# A Helix and a Sheet Edge Against an Hsp90 Activator-like Domain

## The starting design and how it sits

The target is an Activator of Hsp90 ATPase homologue 1/2-like C-terminal domain-containing protein from a Gammaproteobacteria bacterium. Every structure and every outcome here is computed: a structure prediction model scores each interface, and no assay has tested any of these proteins.

Target sequence: MRMHSEMAARQLSMLEDDPQLPAGKLKASSISLSKTINAPAQQVYDQWLIPVFIGDWMFGCHSIVKLENKVRKGGEFTYVVKSRNQEISYSGTYELLDMPGTLIFSWVENAHPKAISRVVVKFQEKHGKTRISLTIKLDPKLNTLKAPIKEQWSDRCTALAQKFNK

The binder is a minibinder of 87 residues, and two of its elements do most of the touching.

Starting design: MDERLAREILRELDELAREVRRARIENRAERAGEYFARARRLLERYGLDFEFRAEKSSEYDGVRFTMRVPLGDREFVLSVERRLRRR

In silico complex, binder last:
């Protein structure tokens, strides 16, 4: 109904080089953020793989219930945590483990079990500190949640950096 | 895998296990992540598969962290519990 009237308008606008894309098409959104961490790249990389470290920064105030992590290309992970009155689980598969410079994995949260995002983490070390750069290609089903998802990852990266602050 | 190489890998893993046990006695289990990181780097040097696990303890307010390493017919396991202490 509103989409129908927008389609008609966009057909005409496309003939006139309208810079807006046609309404109704789903595009993968991308989140980019970075953080400088006061530690060498190898040490920062380990924070993403080892459950005792992951539990310190990835989940806010949530408590670990169960983590499983098969650390190899094609290996799967599952993180189950609890906050207040509910459990949350995350899962994914490792696409690339190029230690200590690049980590790539898929990311699924149980609230949206068919929405698969791709997370790329790059680690660049200078002067004993590491800049991490995250690029997250969101599943299009999560487009309306882009802002809160970005805030969540930003909070995670802040917590990770604070582990290495005095 | 060469039997000599397997023995060397097990010797290095056993040394790490002894360090972990000593850290428990000294109540320094908070460094468990560093021991697991050392073990991971050793295993990657030899191209070996491994798996990490963590589970909330049923006996303590805390979490048990485990690394499992299959080595042919054998399996090496390293486990550390981190208790959540409130005073």
């Amino acid at each position: 109904m509103r989409m129908h009237s927008e389609m008609a308008a966009r057909q005409l606008s496309m003939l006139e080089d309208d810079p807006q894309l046609p309404a109704g098409k789903l595009k993968a959104s991308s989140i980019s953020l970075s953080k400088t961490i006061n530690a060498p790249a190898q040490q920062v990389y380990d924070q993403w793989l080892i459950p005792v470290f992951i539990g310190d920064w990835m989940f806010g105030c949530h408590s670990i219930v169960k983590l499983e992590n098969k650390v190899r290309k094609g290996g799967e992970f599952t993180y189950v945590v609890k906050s207040r009155n509910q459990e949350i689980s995350y899962s994914g598969t490792y696409e690339l483990l190029d230690m200590p410079g690049t980590l790539i994995f898929s990311w699924v949260e149980n609230a949206h079990p068919k929405a698969i995002s791709r997370v790329v983490v790059k680690f660049q070390e200078k002067h004993g500190k590491t800049r991490i750069s995250l690029t997250i290609k969101l599943d299009p089903k999560l487009n309306t949640l882009k802002a809160p998802i970005k805030e969540q990852w930003s909070d995670r990266c802040t917590a990770l950096a604070q582990k290495f602050n005095k | 895998m060469d039997e000599r190489l397997a023995r060397e890998i097990l010797r290095e893993l056993d040394e790490l296990a002894r360090e972990v046990r000593r850290a428990r006695i000294e109540n320094r289990a908070e460094r468990a992540g560093e021991y697991f990181a050392r073990a991971r780097r050793l295993l990657e040097r030899y191209g070996l598969d491994f798996e990490f696990r963590a589970e909330k303890s049923s006996e303590y307010d805390g979490v048990r962290f485990t690394m499992r390493v299959p080595l042919g017919d054998r399996e090496f396991v390293l486990s550390v519990e981190r208790r959540l202490r409130r005073r």

The binder's first strand runs along an edge strand of the target. Backbone hydrogen bonds link Phe52 to the target's Asn69, Ala54 to Leu67 and Lys56 to Val65. The Phe52 side chain lies over the target's Ile50, Pro51 and Val71, while Phe65, on the second strand, covers Pro51, Val52 and Ile64.

Helix 2 crosses a target helix. There, Phe36 meets the target's Ile50, and Arg40 and Arg41 form salt bridges with Asp46. The loop before the first strand places Phe50 against the target's Val71. Glu51 sits near the target's Glu68, a pairing of like charges, and Arg82 on the third strand reaches the target's Asp56.

Each variant below is built on the current lead, which at first is this starting design.

## Helix 2 and the second strand

The first variant changes Phe36 to Trp and Val63 to Ile. It is expected to be a weaker binder, so the starting design remains the current lead. The contacts hardly explain this: Trp36 still rests on the target's Ile50, as Phe36 did, and Ile63 still meets Ile64. Both new side chains are larger than the old ones, and they may fit less comfortably in the same places, but that is only an inference.

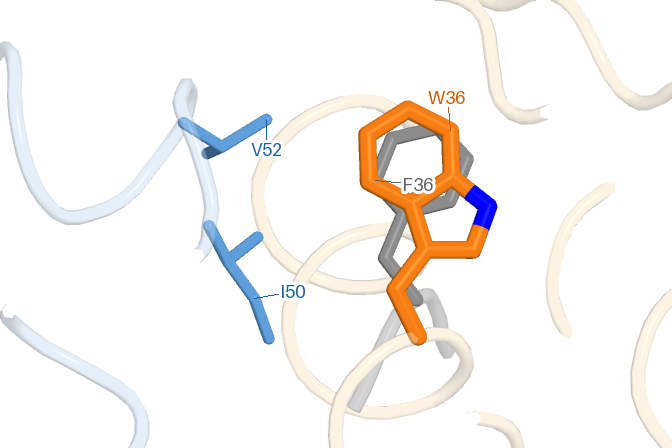
Phe36 to Trp on the binder's helix 2, with the old side chain in gray, the new one in orange and the target's Ile50 and Val52 in blue. In every panel, a dashed line is a polar contact in that particular model; only those that persist from model to model count as bonds in the text.

The next variant pairs Asp49 to Asn, in the loop, with Phe65 to Leu, on the second strand. The modelled interaction gets much weaker, and the lead is unchanged. In the lead, Asp49 only grazes the target's Arg72, whereas Phe65 covers Pro51, Val52 and Ile64. With both changes in place, the model cannot settle on how the binder docks, so there are no new contacts to read. Losing the aromatic ring from a greasy patch is a plausible cause, though the loss of a negative charge near Arg72 cannot be excluded.

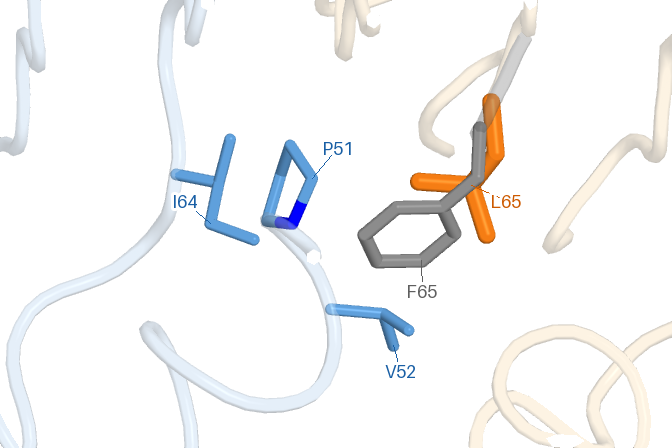
Phe65 to Leu on the second strand, near the target's Pro51, Val52 and Ile64.

## The first strand and the loop before it

Two changes on the first strand come next, Phe52 to Thr and Glu55 to Met. Predicted affinity falls, and the starting design stays in front. Thr52 keeps the backbone bond to the target's Asn69 and gains another hydrogen bond to that residue, but it touches only Pro51 where Phe52 also covered Ile50 and Val71. Met55 now lies against the target's Lys66, which Glu55 had merely brushed. The likeliest reading is that threonine is too small to replace the ring's greasy contact, although the methionine may share the blame.

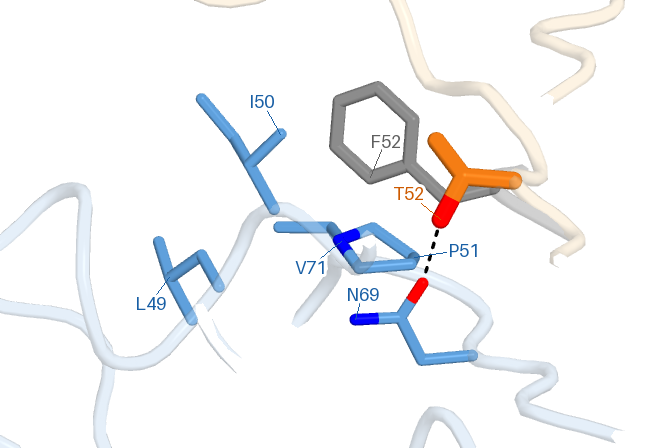
Phe52 to Thr on the first strand, with the target's Leu49, Ile50, Pro51, Asn69 and Val71.

In the following variant, Phe50 becomes Pro and its neighbor Glu51 becomes Ser. This one is expected to be a stronger binder, and it becomes the current lead. Phe50 had laid its side chain on the target's Val71; Pro50 instead makes a backbone hydrogen bond to that residue. Ser51 keeps Glu51's contact with the target's Lys70 but no longer places a negative charge beside Glu68. Relief of that repulsion probably helps, though the two changes arrive together and cannot be credited separately. There are costs as well: Glu44 loses its hold on Met99, Phe65 loses Ile64, and the binder's Arg53 now sits near the target's Lys66, positive beside positive.

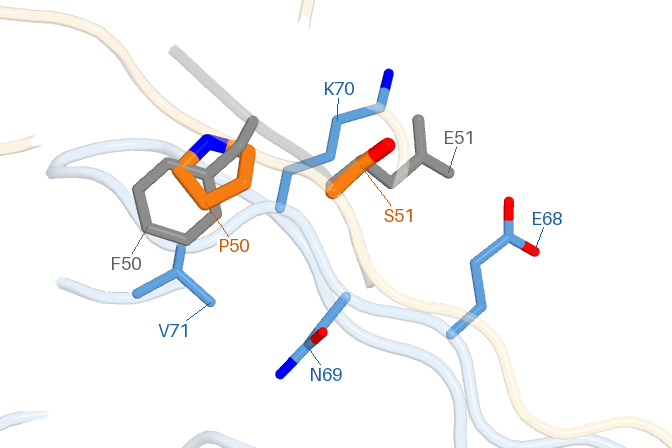
Phe50 to Pro and Glu51 to Ser, beside the target's Glu68, Asn69, Lys70 and Val71.

On this new lead, the next variant changes Phe52 to Ser and Arg82 to Phe. The modelled interaction gets much weaker, and the lead holds. Ser52 retains the backbone bond to the target's Asn69 and some contact with Pro51, but Ile50 and Val71 lose their partner. Phe82 finds nothing lasting to touch, so the salt bridge from Arg82 to the target's Asp56 is gone. Serine is small and polar, a poor substitute for a ring on a greasy surface, but the lost salt bridge may matter too.

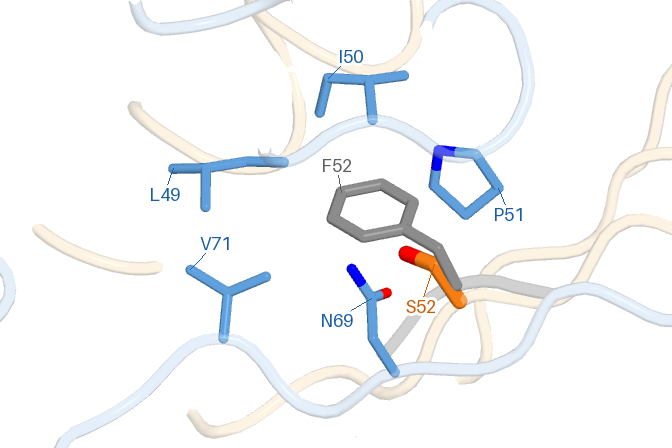
Phe52 to Ser, with the target's Leu49, Ile50, Pro51, Asn69 and Val71.

## Between the two strands and the helix

Glu55 to Trp and Phe65 to Leu make up the next variant. It is expected to be a far weaker binder, and the current lead stands. Glu55 only skims the target's Val65 and Lys66, while Phe65 lies on Pro51 and Val52. Once again the model finds no dependable docking, leaving no contacts that could say which change does the damage. Phe65 to Leu has now been present in two such failures, each time with a different companion, which makes it a suspect without proving the case.

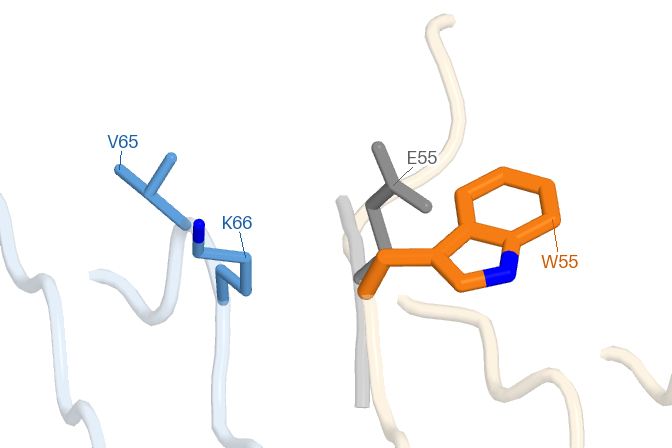
Glu55 to Trp on the first strand, near the target's Val65 and Lys66.

The next variant changes Gly33 to Tyr on helix 2 and Arg53 to Trp on the first strand. Predicted affinity falls sharply, and the lead does not move. Gly33 has no side chain and passes lightly over the target's Ile50, Val52 and Phe53; Arg53 is the residue held near Lys66. The predicted docking falls apart when both become large aromatics. Crowding at Gly33, where helix and target run close together, is a reasonable guess, but Trp53 could equally be responsible.

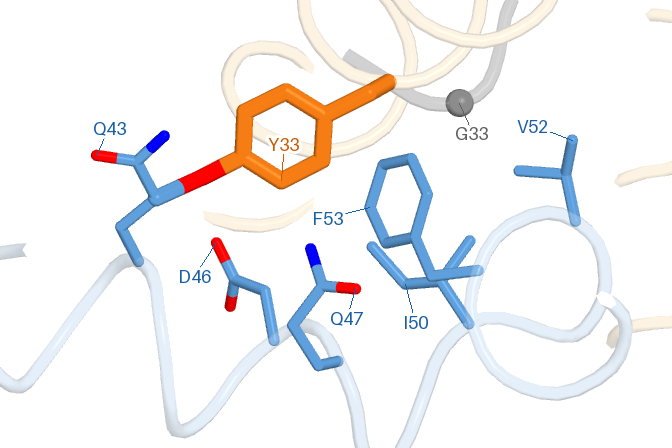
Gly33 to Tyr on helix 2, facing the target's Gln43, Asp46, Gln47, Ile50, Val52 and Phe53.

## The first-strand ring and the face of helix 2

Here Phe52 becomes Trp and Glu55 becomes Phe. The modelled interaction gets much weaker, so the lead is kept. Trp52 still covers the target's Ile50 and Pro51 and keeps the backbone bond to Asn69, but its side chain now meets Asn69 rather than Val71. Phe55 settles on the target's Lys66, while Lys56 loses its side-chain contact with Val65. Tryptophan's extra bulk may suit this spot less well than phenylalanine, yet these contacts alone do not account for so large a drop.

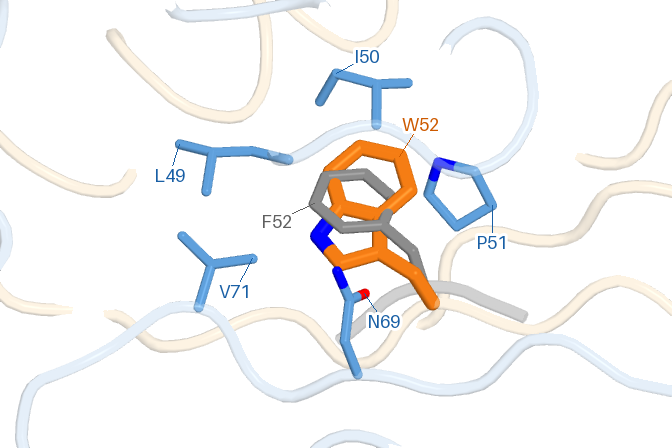
Phe52 to Trp, with the target's Leu49, Ile50, Pro51, Asn69 and Val71.

Two helix 2 residues change in the next variant, Arg41 to Tyr and Glu44 to Ile. Predicted affinity stays about level, and with no gain to carry forward, the lead is retained. Arg41 had touched the target's Gln42 and formed a salt bridge with Asp46. Tyr41 gives up both and leans on Met99 instead, a contact that Arg40 loses. Ile44, like Glu44, only just reaches Met99. New contact with Met99 may offset the lost charge pairing.

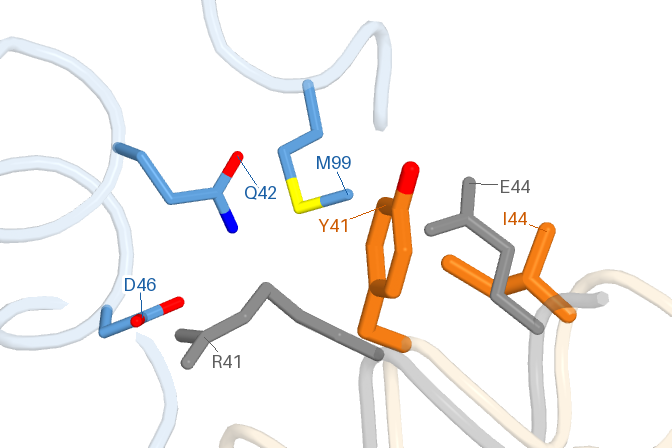
Arg41 to Tyr and Glu44 to Ile on helix 2, with the target's Gln42, Asp46 and Met99.

The following variant combines Gly33 to Arg with Val63 to Tyr. It is expected to be a far weaker binder, and the lead remains as it was. In that lead, Gly33 lies lightly over the target's Ile50, Val52 and Phe53, while Val63 has no lasting partner. The model again loses its grip on how the two proteins meet. A long, charged arginine is a poor match for those greasy residues, which is a likely reason, but Tyr63 is not cleared by this result.

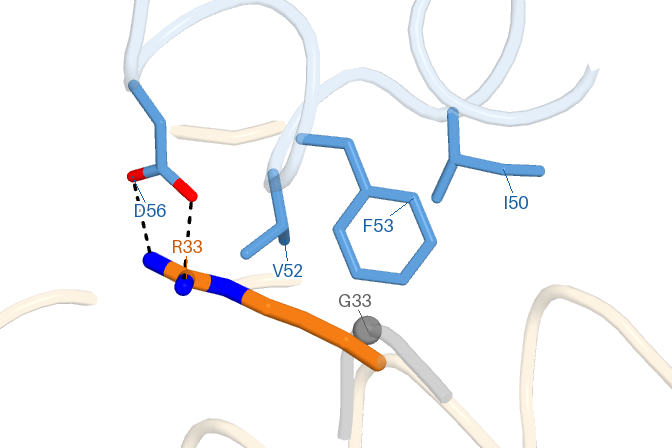
Gly33 to Arg, with the target's Ile50, Val52, Phe53 and Asp56.

## Back along the strand, the loop and the helix

Ser51 to Ala and Phe52 to Trp are neighboring changes on the first strand. Predicted affinity falls, and the variant is set aside. Ala51 lets go of the target's Lys70 and scarcely reaches Asn69. Trp52 makes the same contacts it made beside Phe55, again without Val71, and Ala37 on the helix loses Asp46. Losing a small polar group near Lys70 may contribute, as may the swap of rings.

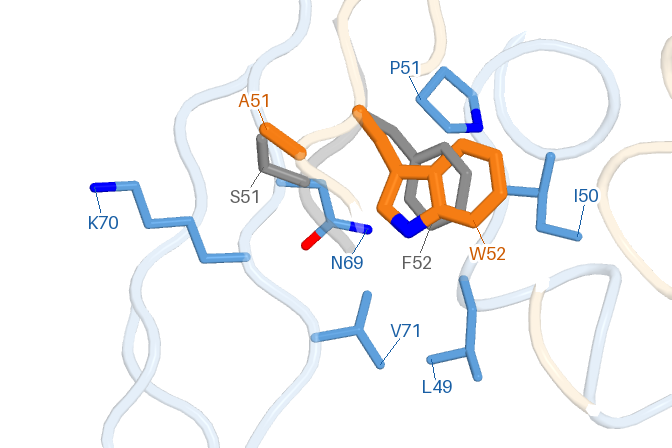
Ser51 to Ala and Phe52 to Trp, with the target's Leu49, Ile50, Pro51, Asn69, Lys70 and Val71.

Next, Phe36 on the helix becomes Glu and Pro50 in the loop becomes Tyr. The modelled interaction gets much weaker, leaving the lead in place. Phe36 lies on the target's Ile50 and Val52; Glu36 hardly touches either. Tyr50 rests its side chain on Val71 but loses Pro50's backbone bond there. Glu44 regains Met99 and Phe65 regains Ile64, while Asp49 loses Arg72. A charged glutamate facing isoleucine and valine is the most likely weakness, though Tyr50 may add to it.

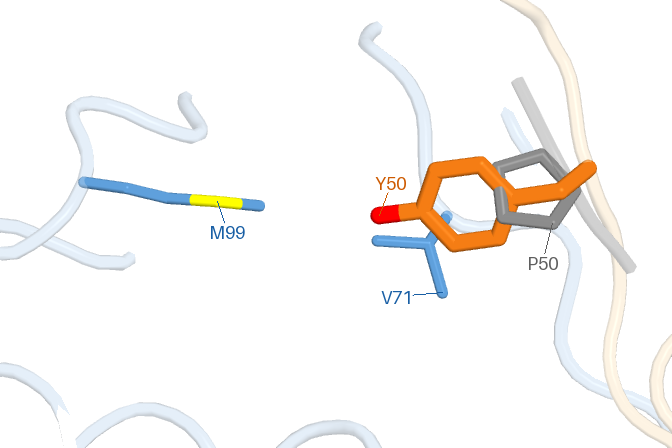
Pro50 to Tyr in the loop, with the target's Val71 and Met99.

Arg53 to Phe is then paired with Arg82 to Tyr. This variant is expected to be a weaker binder, and the lead stays. Phe53 no longer crowds the target's Lys66 with positive charge and lies on Glu68 instead. Tyr82 has no stable partner, so the salt bridge with Asp56 disappears. A greasy ring gains little from a charged glutamate, which may be why removing the like charge brings no net benefit here.

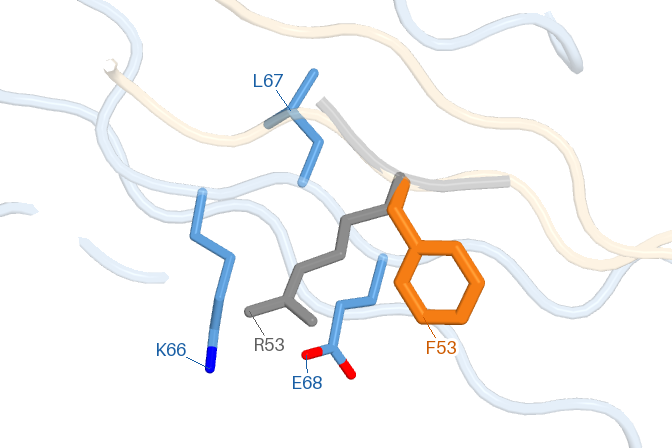
Arg53 to Phe, with the target's Lys66, Leu67 and Glu68.

On helix 2, the next variant changes Phe36 to Tyr and Arg41 to Ala. Predicted affinity is essentially unchanged, so the lead is not replaced. Tyr36 covers the target's Ile50 and Val52 just as Phe36 does. Ala41 drops both Gln42 and the salt bridge with Asp46, and Ala32 picks up a contact with Val52. Tyrosine keeps a ring of nearly the same size, which probably explains why position 36 tolerates it.

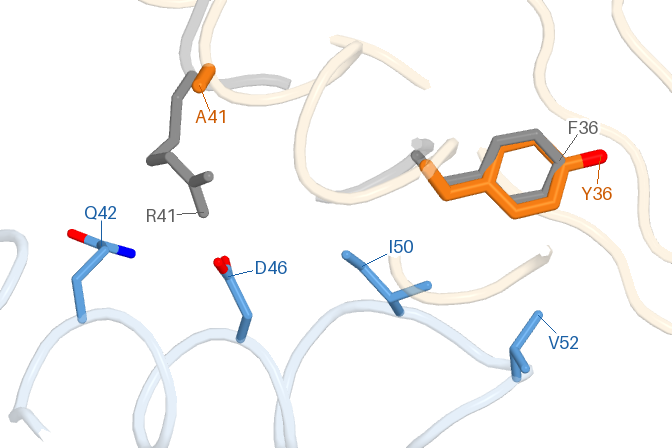
Phe36 to Tyr and Arg41 to Ala, with the target's Gln42, Asp46, Ile50 and Val52.

Gly33 to Asn and Ser51 to Gly follow. Predicted affinity drops steeply, and the lead is kept. Gly33 skirts the target's Ile50, Val52 and Phe53, and Ser51 lies on Lys70. With both altered, no reliable docking emerges. Asparagine is smaller than tyrosine or arginine, but it still places a polar side chain over greasy residues. Gly51, which has no side chain to offer Lys70, may also play a part.

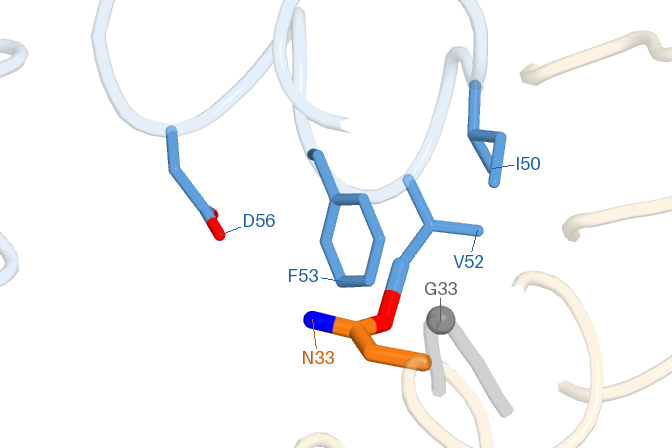
Gly33 to Asn, with the target's Ile50, Val52, Phe53 and Asp56.

The next variant replaces two rings, changing Phe52 to Tyr and Phe65 to Thr. The modelled interaction gets weaker, and the lead survives. Tyr52 keeps the target's Pro51 and Val71 and adds Asn69, but loses Ile50. Thr65 holds Val52 and gives up Pro51. Several contacts appear elsewhere, including Glu44 with Met99 and Arg82 with Val52, without making up the difference. The smaller, more polar threonine probably covers this greasy patch less well.

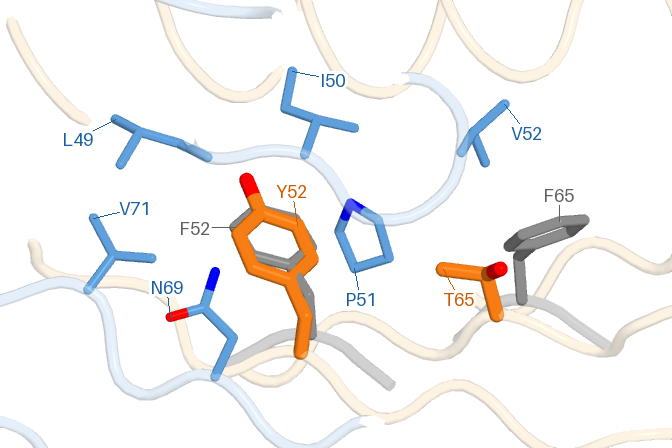
Phe52 to Tyr and Phe65 to Thr, with the target's Leu49, Ile50, Pro51, Val52, Asn69 and Val71.

## The middle of the first strand

Phe52 to Ala and Arg53 to Glu are tried together. The result is expected to be a far weaker binder, and the lead is untouched. Ala52 still bonds through its backbone to the target's Asn69 and touches Pro51, but it no longer reaches Ile50 or Val71. Glu53 leaves Lys66 and lies against Glu68, exchanging one like-charge pairing for another. Lost greasy contact and new repulsion are both plausible causes, and nothing here separates them.

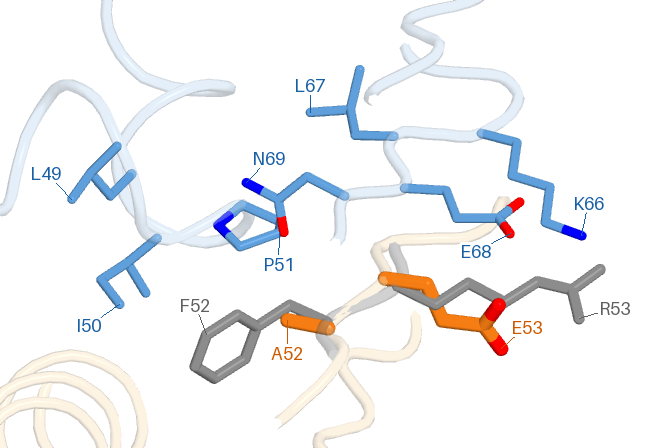
Phe52 to Ala and Arg53 to Glu, with the target's Leu49, Ile50, Pro51, Lys66, Leu67, Glu68 and Asn69.

Another variant changes Arg53 to Ser and Val63 to Tyr. It is expected to be a stronger binder, and it takes over as the current lead. Ser53 removes the positive charge held near the target's Lys66 and rests on Glu68, as a small neutral residue can do without repulsion. Tyr63 lies on Ile64, where Val63 had no lasting contact. Both changes look favorable, but the gain belongs to the pair.

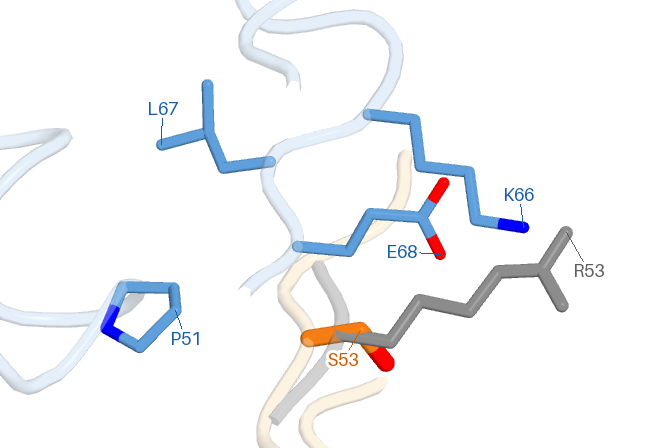
Arg53 to Ser, with the target's Pro51, Lys66, Leu67 and Glu68.

## The best design

This last variant is the best overall. It differs from the starting design by Phe50 to Pro, Glu51 to Ser, Arg53 to Ser and Val63 to Tyr, and it is predicted to bind far more strongly.

Final design: MDERLAREILRELDELAREVRRARIENRAERAGEYFARARRLLERYGLDPSFSAEKSSEYDGYRFTMRVPLGDREFVLSVERRLRRR

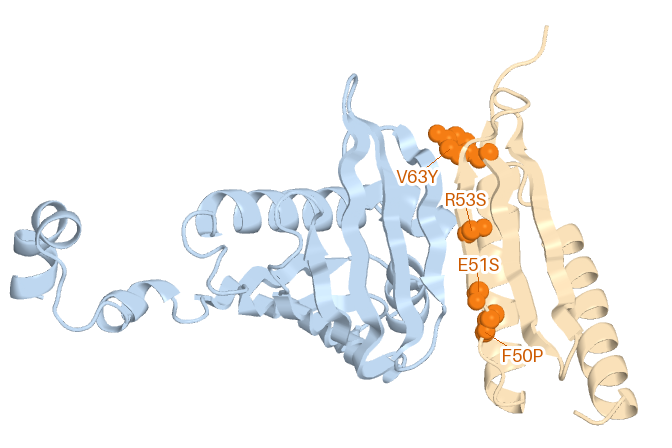
The whole final complex, with the target in pale blue, the binder in pale orange and the side chains that differ from the start as orange spheres.

## What this target wants from a binder

The predictions favor a binder strand laid along the target's edge strand, with its backbone bonded to Val65, Leu67 and Asn69. Those bonds are not enough by themselves: the bond to Asn69 persists in every variant at position 52, yet all of them are predicted to be weaker.

Position 52 favors phenylalanine over the target's Ile50, Pro51 and Val71. Threonine, serine, alanine, tyrosine and tryptophan all appear in weaker variants, though always beside a second change. Position 65 also favors phenylalanine, against Val52, with the same caution. Position 36 wants an aromatic ring on Ile50: tyrosine is tolerated, tryptophan comes with a loss, and glutamate with a larger one.

Near the target's Lys66, Glu68 and Lys70, small neutral side chains do best. Serine at 51 and 53 features in the two gains, while glutamate at 51 and arginine or glutamate at 53 place like charges together. Proline at 50 and tyrosine at 63 belong to the same gains, but neither is isolated. Tyr63 also appears in a failed variant with Arg33, which shifts suspicion toward the arginine.

Gly33 is best left alone, since tyrosine, arginine and asparagine there all coincide with a lost docking. Large or greasy replacements for Glu55 also accompany losses. Arg41 seems dispensable, despite its salt bridge with the target's Asp46. The role of Arg82 is unsettled: both variants that replace it are weaker, yet its bond to Asp56 is not among the final design's predicted contacts.

In short, the predictions favor aromatic rings on the greasy patch, small neutral residues beside the charged strand, and open space where the helix passes closest.